Side-chain replacements in a nanobody modelled against a Campylobacteraceae methylated-DNA--protein-cysteine methyltransferase

Target methyltransferase: MQKSYMKTPVGNLEIMADEIGIREINFTNNFINLDTKNTHIKKCIKELNEYFSGNLREFSVNLHIVATQFQRSVYEALLCIKYGKTATYGDIAKMINLPKSYRAVGNANSKNKIPIIIPCHRIVSQNSIGGYSGGIEIKKFLLDLESKFN

Starting nanobody (VHH): QVQLQESGGGLVQAGGSLRLSCAASGRISIRYAMGWFRQAPGKEREFVAAIAMIFGSTYDADSVKGRFAISRDNAKNTVYLQMNSLKPEDTAVYYCAAARNALKVRIPEEYDYWGQGTQVTVSS

Structure prediction before any mutation:
């Protein structure tokens, strides 16, 4: 397991990867200037820089996620929400053909280990922006960024 | 815009093996699926195998189970179909395809990008 840090407009990100792909992205107050030889981390940092500059719509960096079958279906559906668009928990539940599973969708969304790239920030409540694991201010920033460049 | 180019087809004896390659030009999003379909003369295009890009999950048609394997090269925009224990009924044009999501990988109508196809001929 290798890791590196990057500075972004939403604070520092810790990026963790193995030889297969990105394992985790964490919001953190820490920063250590680490040289990395991991090509997945290098590509991840490049794509995140492009994303925060408004120049990226689709991520292509390899991921290595350990997830249940239900979690996998939720994350696949999240990726179908286009840049600059949002969906409700109910919308995702419908997309995975389990229309009454919206609470479980919310739980799977909150356990997303790779935020931004798997766009859990694009799920909102019917009447509000809703919560976010990294905090509502980061969620607002990401949604505003995507709206501005959409 | 994704462009797909198949290679590796040809003539092979029954019981033999071939490895097909599909090179993609352009960015392949993690939300995509890549797949192989085949079409014999006078028949409908049928699903062979697919791989979902986000998790690397693979899917096979029952007719090729245990004989064919789809894989990808993480460093390249390339997907492979390893075909073993080939039979005359595997003779077809094989198409590489890409779908913009991995929700229904077995359904050809869900694939937005198609290659030109490569001929595989299995002689008895």
């Amino acid at each position: 397991m290798q890791k590196s840090y990057m500075k972004t407009p939403v604070g520092n990100l810790e990026i963790m990867a193995d030889e297969i792909g990105i394992r985790e992205i964490n919001f953190t107050n820490n920063f250590i200037n680490l040289d990395t030889k991991n090509t997945h981390i290098k590509k991840c940092i490049k794509e995140l820089n492009e994303y925060f500059s408004g120049n990226l719509r689709e991520f292509s960096v390899n991921l290595h996620i350990v997830a249940t079958q239900f979690q996998r279906s939720v994350y696949e559906a999240l990726l179908c929400i286009k840049y600059g668009k949002t969906a409700t928990y109910g919308d995702i539940a419908k997309m995975i053909n389990l229309p009454k599973s919206y609470r479980a969708v919310g739980n799977a969304n909150s356990k997303n280990k790779i935020p931004i790239i798997i766009p859990c920030h694009r799920i909102v409540s019917q009447n509000s922006i809703g919560g976010y694991s990294g905090g509502i201010e980061i969620k607002k920033f990401l949604l505003d960024l995507e709206s501005k460049f959409n | 815009q994704v462009q797909l180019q198949e290679s590796g087809g040809g003539l092979v004896q029954a019981g033999g093996s071939l490895r097909l390659s599909c090179a993609a030009s352009g960015r392949i999003s993690i939300r995509y699926a890549m797949g192989w379909f085949r079409q014999a003369p006078g028949k409908e295009r049928e699903f062979v195998a697919a791989i979902a890009m986000i998790f690397g999950s693979t899917y096979d048609a029952d007719s090729v189970k245990g004989r064919f394997a789809i894989s990808r090269d993480n460093a390249k925009n390339t997907v492979y179909l390893q075909m073993n224990s080939l039979k005359p009924e595997d003779t077809a044009v094989y198409y590489c395809a890409a779908a913009r999501n991995a929700l229904k990988v077995r359904i050809p109508e869900e694939y937005d990008y198609w290659g030109q196809g490569t001929q595989v001929t299995v002689s008895s």

The site combined a target loop running from E58 to I65 with a helical stretch bearing R72, Y75, E76, L79 and C80. In the nanobody's first binding loop, CDR1, I30 formed a backbone-to-backbone hydrogen bond with target F59, while S29 and R31 engaged target E58. From CDR2, I54 and F55 lay against the helical stretch, and from CDR3, N101 and L103 met target C80. Residues are numbered sequentially along each chain, without an antibody numbering scheme.

All structures and binding outcomes described here were computed, and none was measured. Each mutant was built on, and compared with, the best design up to that point, called the template.

Mutant 1 combined R31Y, I54Y and N101M, and computed binding went down steeply. In the template, R31 formed a salt bridge with target E58, I54 lay against target L79 and I118, and N101 met target C80. The mutant could not be placed reliably on the target, so the loss could not be traced to any one replacement. The starting design remained the template.

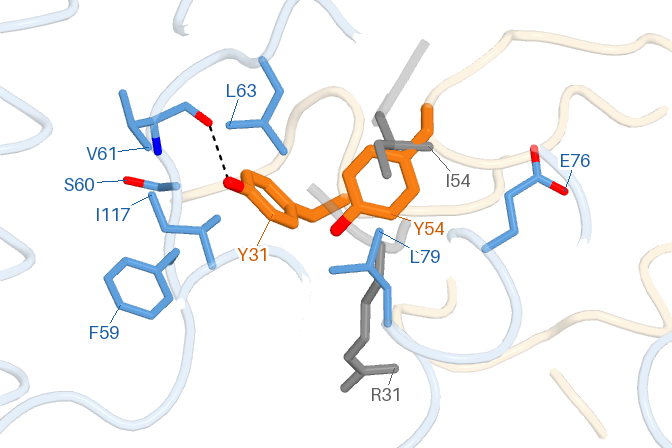
Binder replacements R31Y and I54Y near target F59, L63, E76 and L79, with old side chains in gray, new ones in orange and target residues in blue. Each close-up shows one of several predicted models, with close polar atoms joined by dashes; the discussion ignores those that don't recur across predictions.

Mutant 2 carried R31N, S57T and A102S, which together were expected to enhance affinity. N31 exchanged the salt bridge to target E58 for a hydrogen bond, and binder R100 now paired with that glutamate, suggesting that the shorter residue had made room for it. The hydroxyl at position 57 switched its hydrogen bond from target R72 to E76, while S102 only grazed target C80. Binder N101 also gained contacts with target K82 and the L79 backbone. No replacement could be credited alone, and all three entered the template.

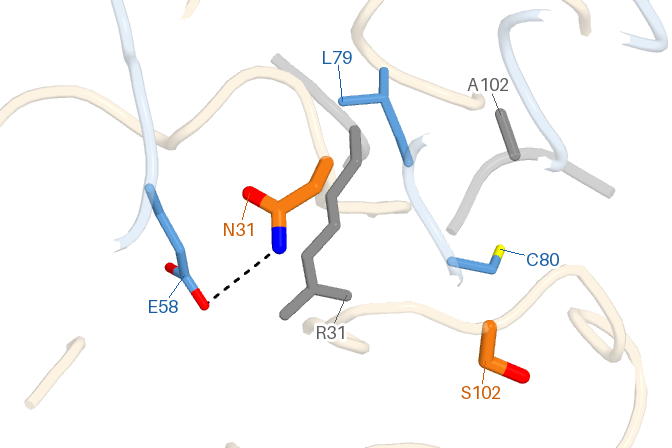
Binder replacements R31N and A102S with target E58, L79 and C80.

With R100E, N101R and S102Y in mutant 3, computed binding went down. E100 had no stable partner, as might be expected of an acid near target E58. R101 took over the salt bridge, and Y102 hydrogen-bonded to target E76 while binder T57 lost its bond there. These polar contacts had apparently changed hands without net benefit, and the set was discarded.

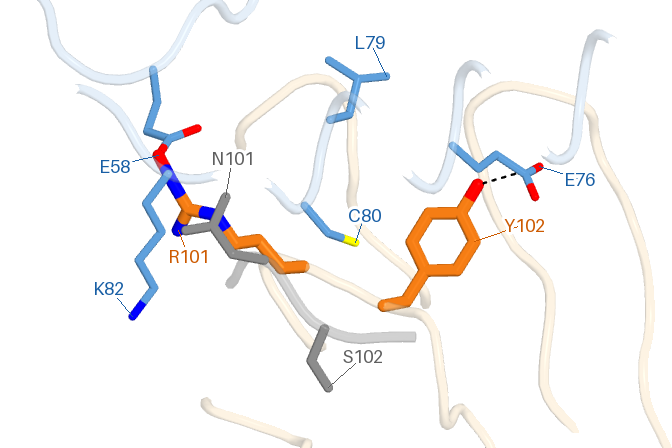
Binder replacements N101R and S102Y among target E58, E76, C80 and K82.

Mutant 4, containing S29A, N31R and Y32D, was expected to reduce affinity greatly. No dependable complex emerged. The replacements removed two side chains that had hydrogen-bonded to target E58 and put a negative charge nearby, so disruption around that glutamate was a plausible but unconfirmed cause. The template was kept.

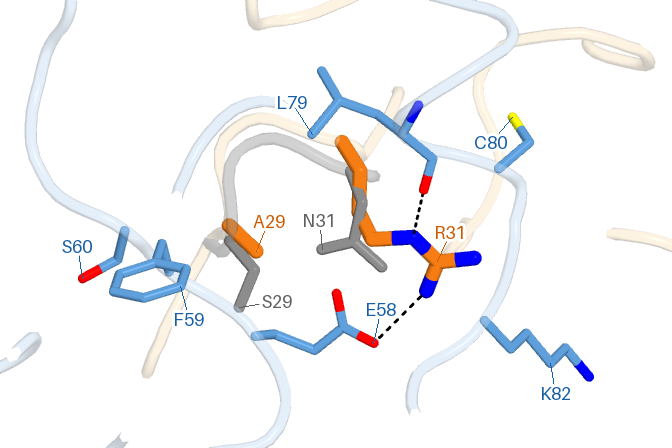
Binder replacements N31R and S29A near target E58, F59, S60 and L79.

The single replacement L103V lowered computed binding in mutant 5. Leucine had rested against target E76 and C80, whereas valine scarcely reached C80, and the hydrogen bonds from binder N31 and T57 also disappeared. Valine, one carbon shorter, probably could not span the gap to the helix, and leucine stayed.

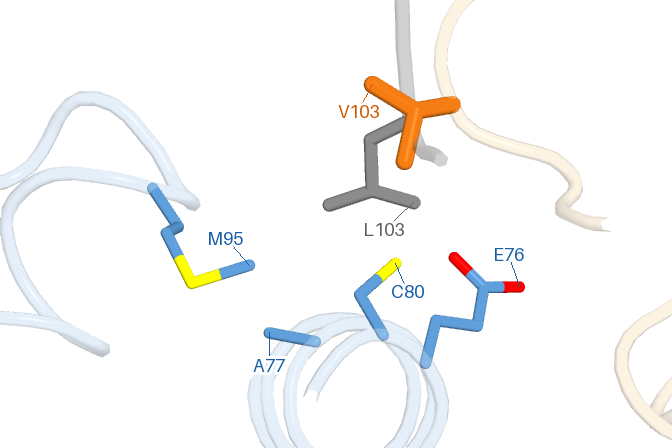
Binder replacement L103V with target E76, A77, C80 and M95.

Mutant 6 introduced S102R, and computed binding was essentially unchanged. Like serine, arginine made only marginal contact with target C80. Gains and losses elsewhere seemed to cancel: the hydrogen bond to the target L79 backbone, for example, passed from binder N101 to N31. The template retained serine.

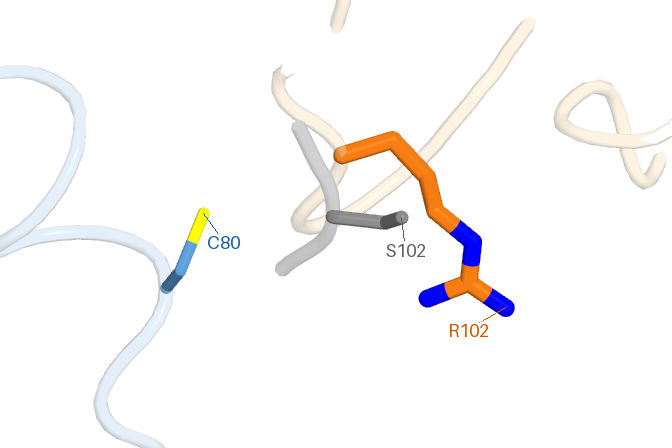
Binder replacement S102R beside target C80.

In mutant 7, I30P sent computed binding sharply down. Isoleucine had bonded through its backbone to target F59 while nestling against F59, S60 and L79. Proline, which has no amide hydrogen to donate, lost that bond and contacted only target L63. Binder S29 and N31 also lost their hydrogen bonds to target E58, suggesting that this stretch of CDR1 had shifted. The replacement was rejected.

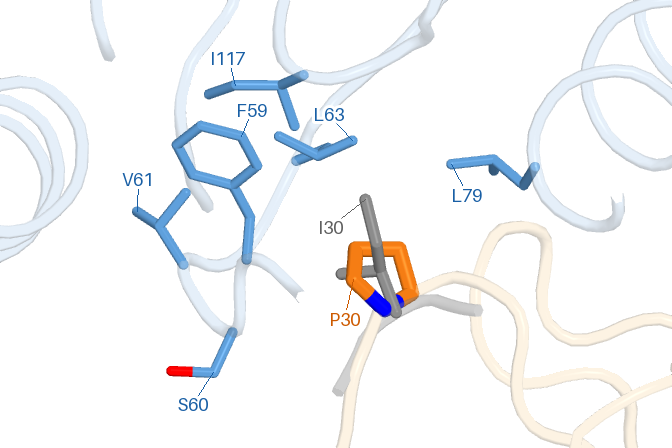
Binder replacement I30P with target F59, S60, L63 and L79.

Mutant 8 carried S29A alone, and computed binding went up. Alanine gave up the hydrogen bond to target E58 but stayed in contact with it, and binder Y32 formed a bond there instead. Binder I30 gained contact with target L63, although N101 lost its hold on target L79 and K82. The serine hydroxyl thus appeared dispensable, which pointed to the other replacements, or the combination, as the problem in mutant 4. A29 joined the template.

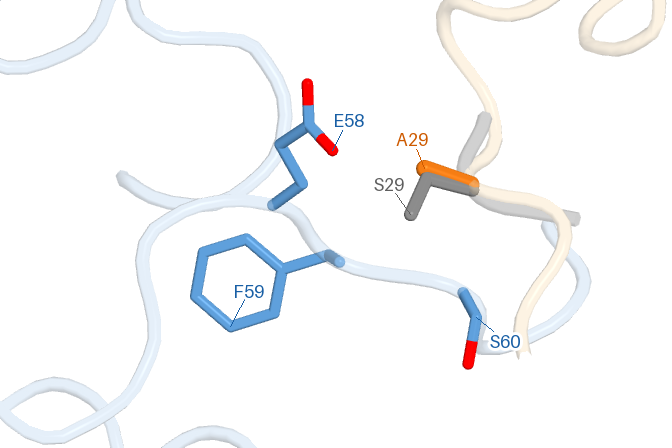
Binder replacement S29A beside target E58, F59 and S60.

F55Y, in mutant 9, was expected to reduce affinity substantially. Phenylalanine had fitted among target I65, R72, Y75 and E76. Tyrosine added a hydrogen bond to the R72 backbone but lost contact with Y75 and E76. Accommodating the hydroxyl probably drew the ring out of its seat, at a cost the new bond did not repay. F55 was retained.

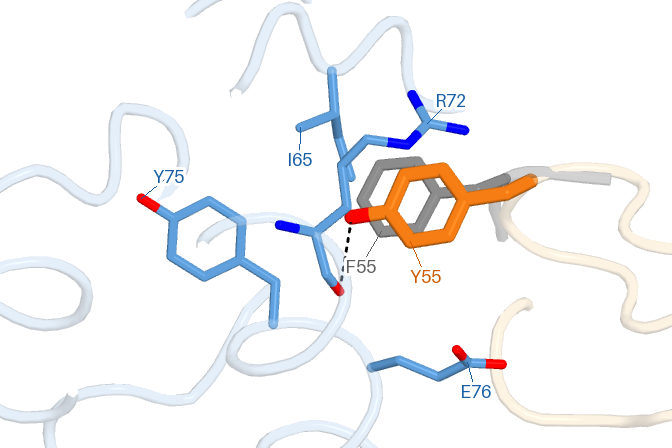
Binder replacement F55Y among target I65, R72, Y75 and E76.

With A52L in mutant 10, computed binding rose markedly. Alanine had hardly reached target E76, whereas leucine lay against it, probably filling a gap beside the nonpolar part of the glutamate side chain. Farther away, binder R27 left its salt bridge with target E47 and hydrogen-bonded to target N62 and the S60 backbone, close to the positive charge of target K43. This mutant became the template.

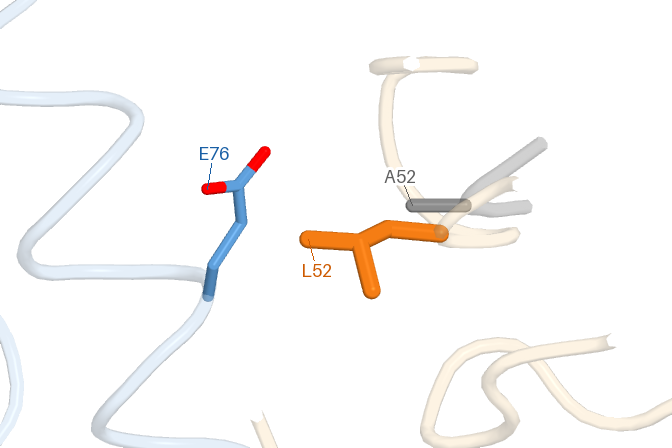
Binder replacement A52L beside target E76.

Mutant 11 introduced F55L, and computed binding fell far below that of the template, which was kept. The mutant's position on the target was too uncertain to assign contacts. Leucine is hydrophobic but lacks a broad, flat ring, so this result and that of F55Y suggested that the patch around target I65 and Y75 suited an aromatic ring without a polar tip.

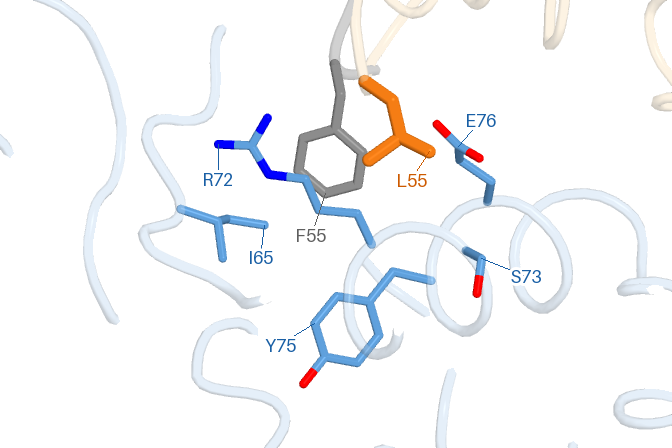
Binder replacement F55L, superimposed on the template's pose, with target I65, R72, S73, Y75 and E76.

I30S, I54M and R100N were combined in mutant 12 and were expected to reduce affinity severely. S30 kept the backbone bond to target F59 and added hydrogen bonds to the F59 and V61 backbones, but no longer reached L79. M54 traded target I118 for L63 and I65, and N100 touched target E58 without a salt bridge. Lost nonpolar contact and lost charge pairing could each have contributed, and none of the replacements was adopted.

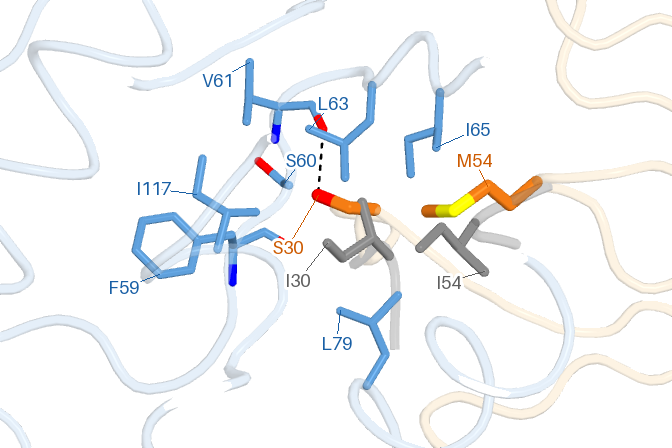
Binder replacements I30S and I54M with target F59, V61, L63, I65 and L79.

Mutant 13 carried L103A, and computed binding went down. In this template leucine covered target E76, A77 and C80, while alanine merely brushed C80. As with valine, a shorter side chain appeared to leave the helix surface uncovered, so L103 remained.

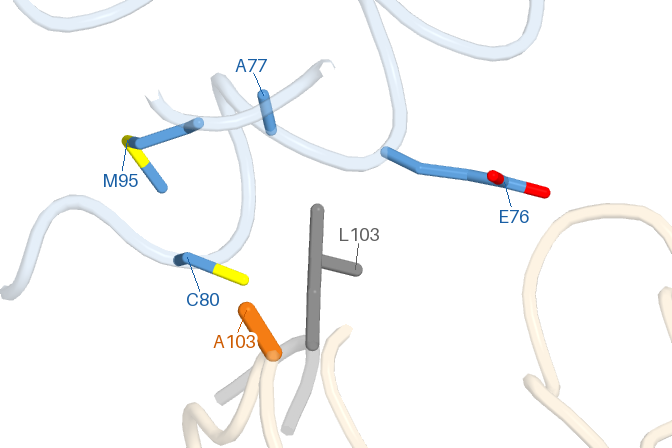
Binder replacement L103A with target E76, A77, C80 and M95.

In mutant 14, I28T, A29T and N31H produced a large drop in computed binding. Position 28 stayed at the margin of target S60, and T29 made closer contact with target E58. H31, however, kept neither the asparagine's hydrogen bond to E58 nor its contact with target L79, and binder R27 lost its bonds to target N62 and the S60 backbone. Position 31 was a likely contributor, though it was not tested alone. The template was unchanged.

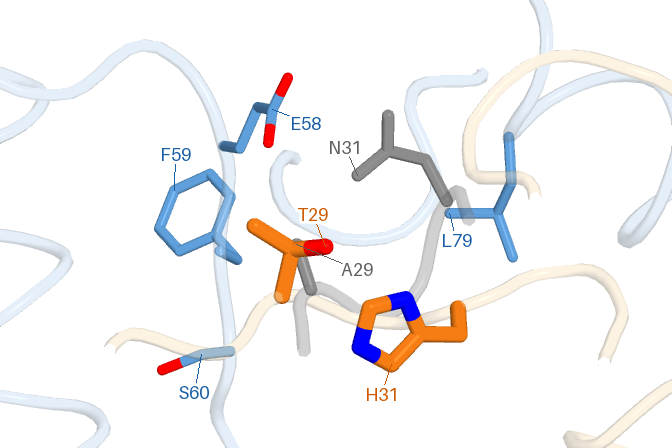
Binder replacements A29T and N31H near target E58, F59, S60 and L79.

Mutant 15, with L52F, I54T and R100K, was expected to reduce affinity. F52 reached target C80 as well as E76, but the smaller, more polar T54 lost target I118, and K100 did not preserve the salt bridge to target E58 despite its positive charge. Those losses may have outweighed any benefit from the larger ring. The set was not carried forward.

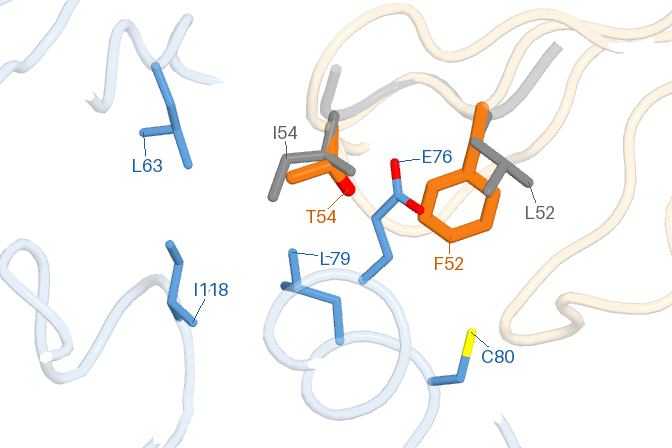
Binder replacements I54T and L52F with target E76, L79, C80 and I118.

R27M brought computed binding down in mutant 16. Arginine had lain against target S60 and hydrogen-bonded to its backbone and to target N62, whereas methionine found no lasting contact. These interactions were apparently worth more than relief from the nearby like charge of target K43, and R27 was kept.

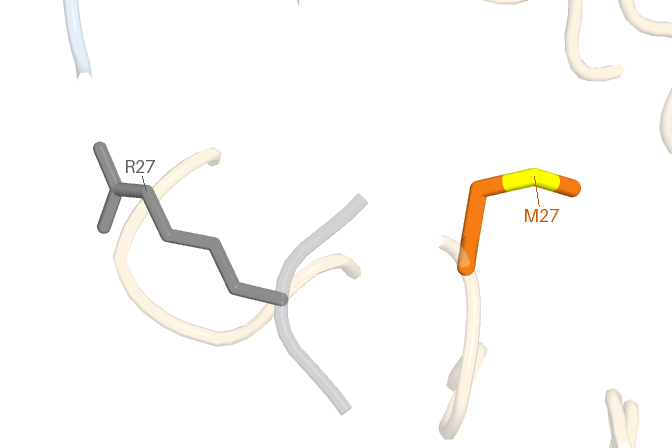
Binder replacement R27M, with the template superimposed on the mutant's pose and no target residues drawn.

The best design overall was mutant 10, which differed from the start by S29A, R31N, A52L, S57T and A102S. Its computed binding was far above that of the starting nanobody, and its interface was predicted with confidence.

Final nanobody: QVQLQESGGGLVQAGGSLRLSCAASGRIAINYAMGWFRQAPGKEREFVAAILMIFGTTYDADSVKGRFAISRDNAKNTVYLQMNSLKPEDTAVYYCAAARNSLKVRIPEEYDYWGQGTQVTVSS

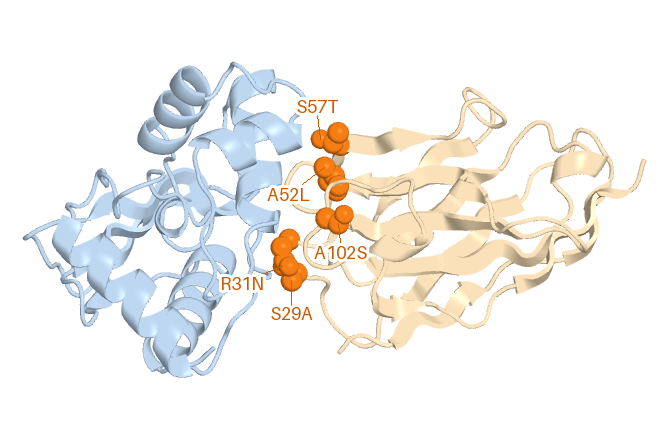
The whole final complex, with the target in pale blue, the binder in pale orange and side chains that differ from the start as orange spheres.

Taken together, the predictions favored a binder that laid nonpolar side chains along the target helix and paired its backbone with the adjacent loop. Single replacements supported phenylalanine at binder position 55 against target I65, R72, Y75 and E76, leucine at 52 against E76, and leucine at 103 across E76, A77 and C80. They also favored isoleucine over proline at 30, with its backbone bond to target F59, arginine at 27 for hydrogen bonds to target S60 and N62, and alanine over serine at 29. Evidence from combined replacements, and therefore less certain, supported binder I54 against target L79 and I118, binder T57 bonded to target E76, and binder N31, Y32 and R100 as polar partners of target E58.

The predictions disfavored proline at binder position 30, a hydroxylated or nonaromatic side chain at 55, shorter residues at 103 and, more tentatively, acidic residues near target E58. In the modelled complexes, extra hydrogen bonds did not make up for the loss of a well-fitted nonpolar side chain.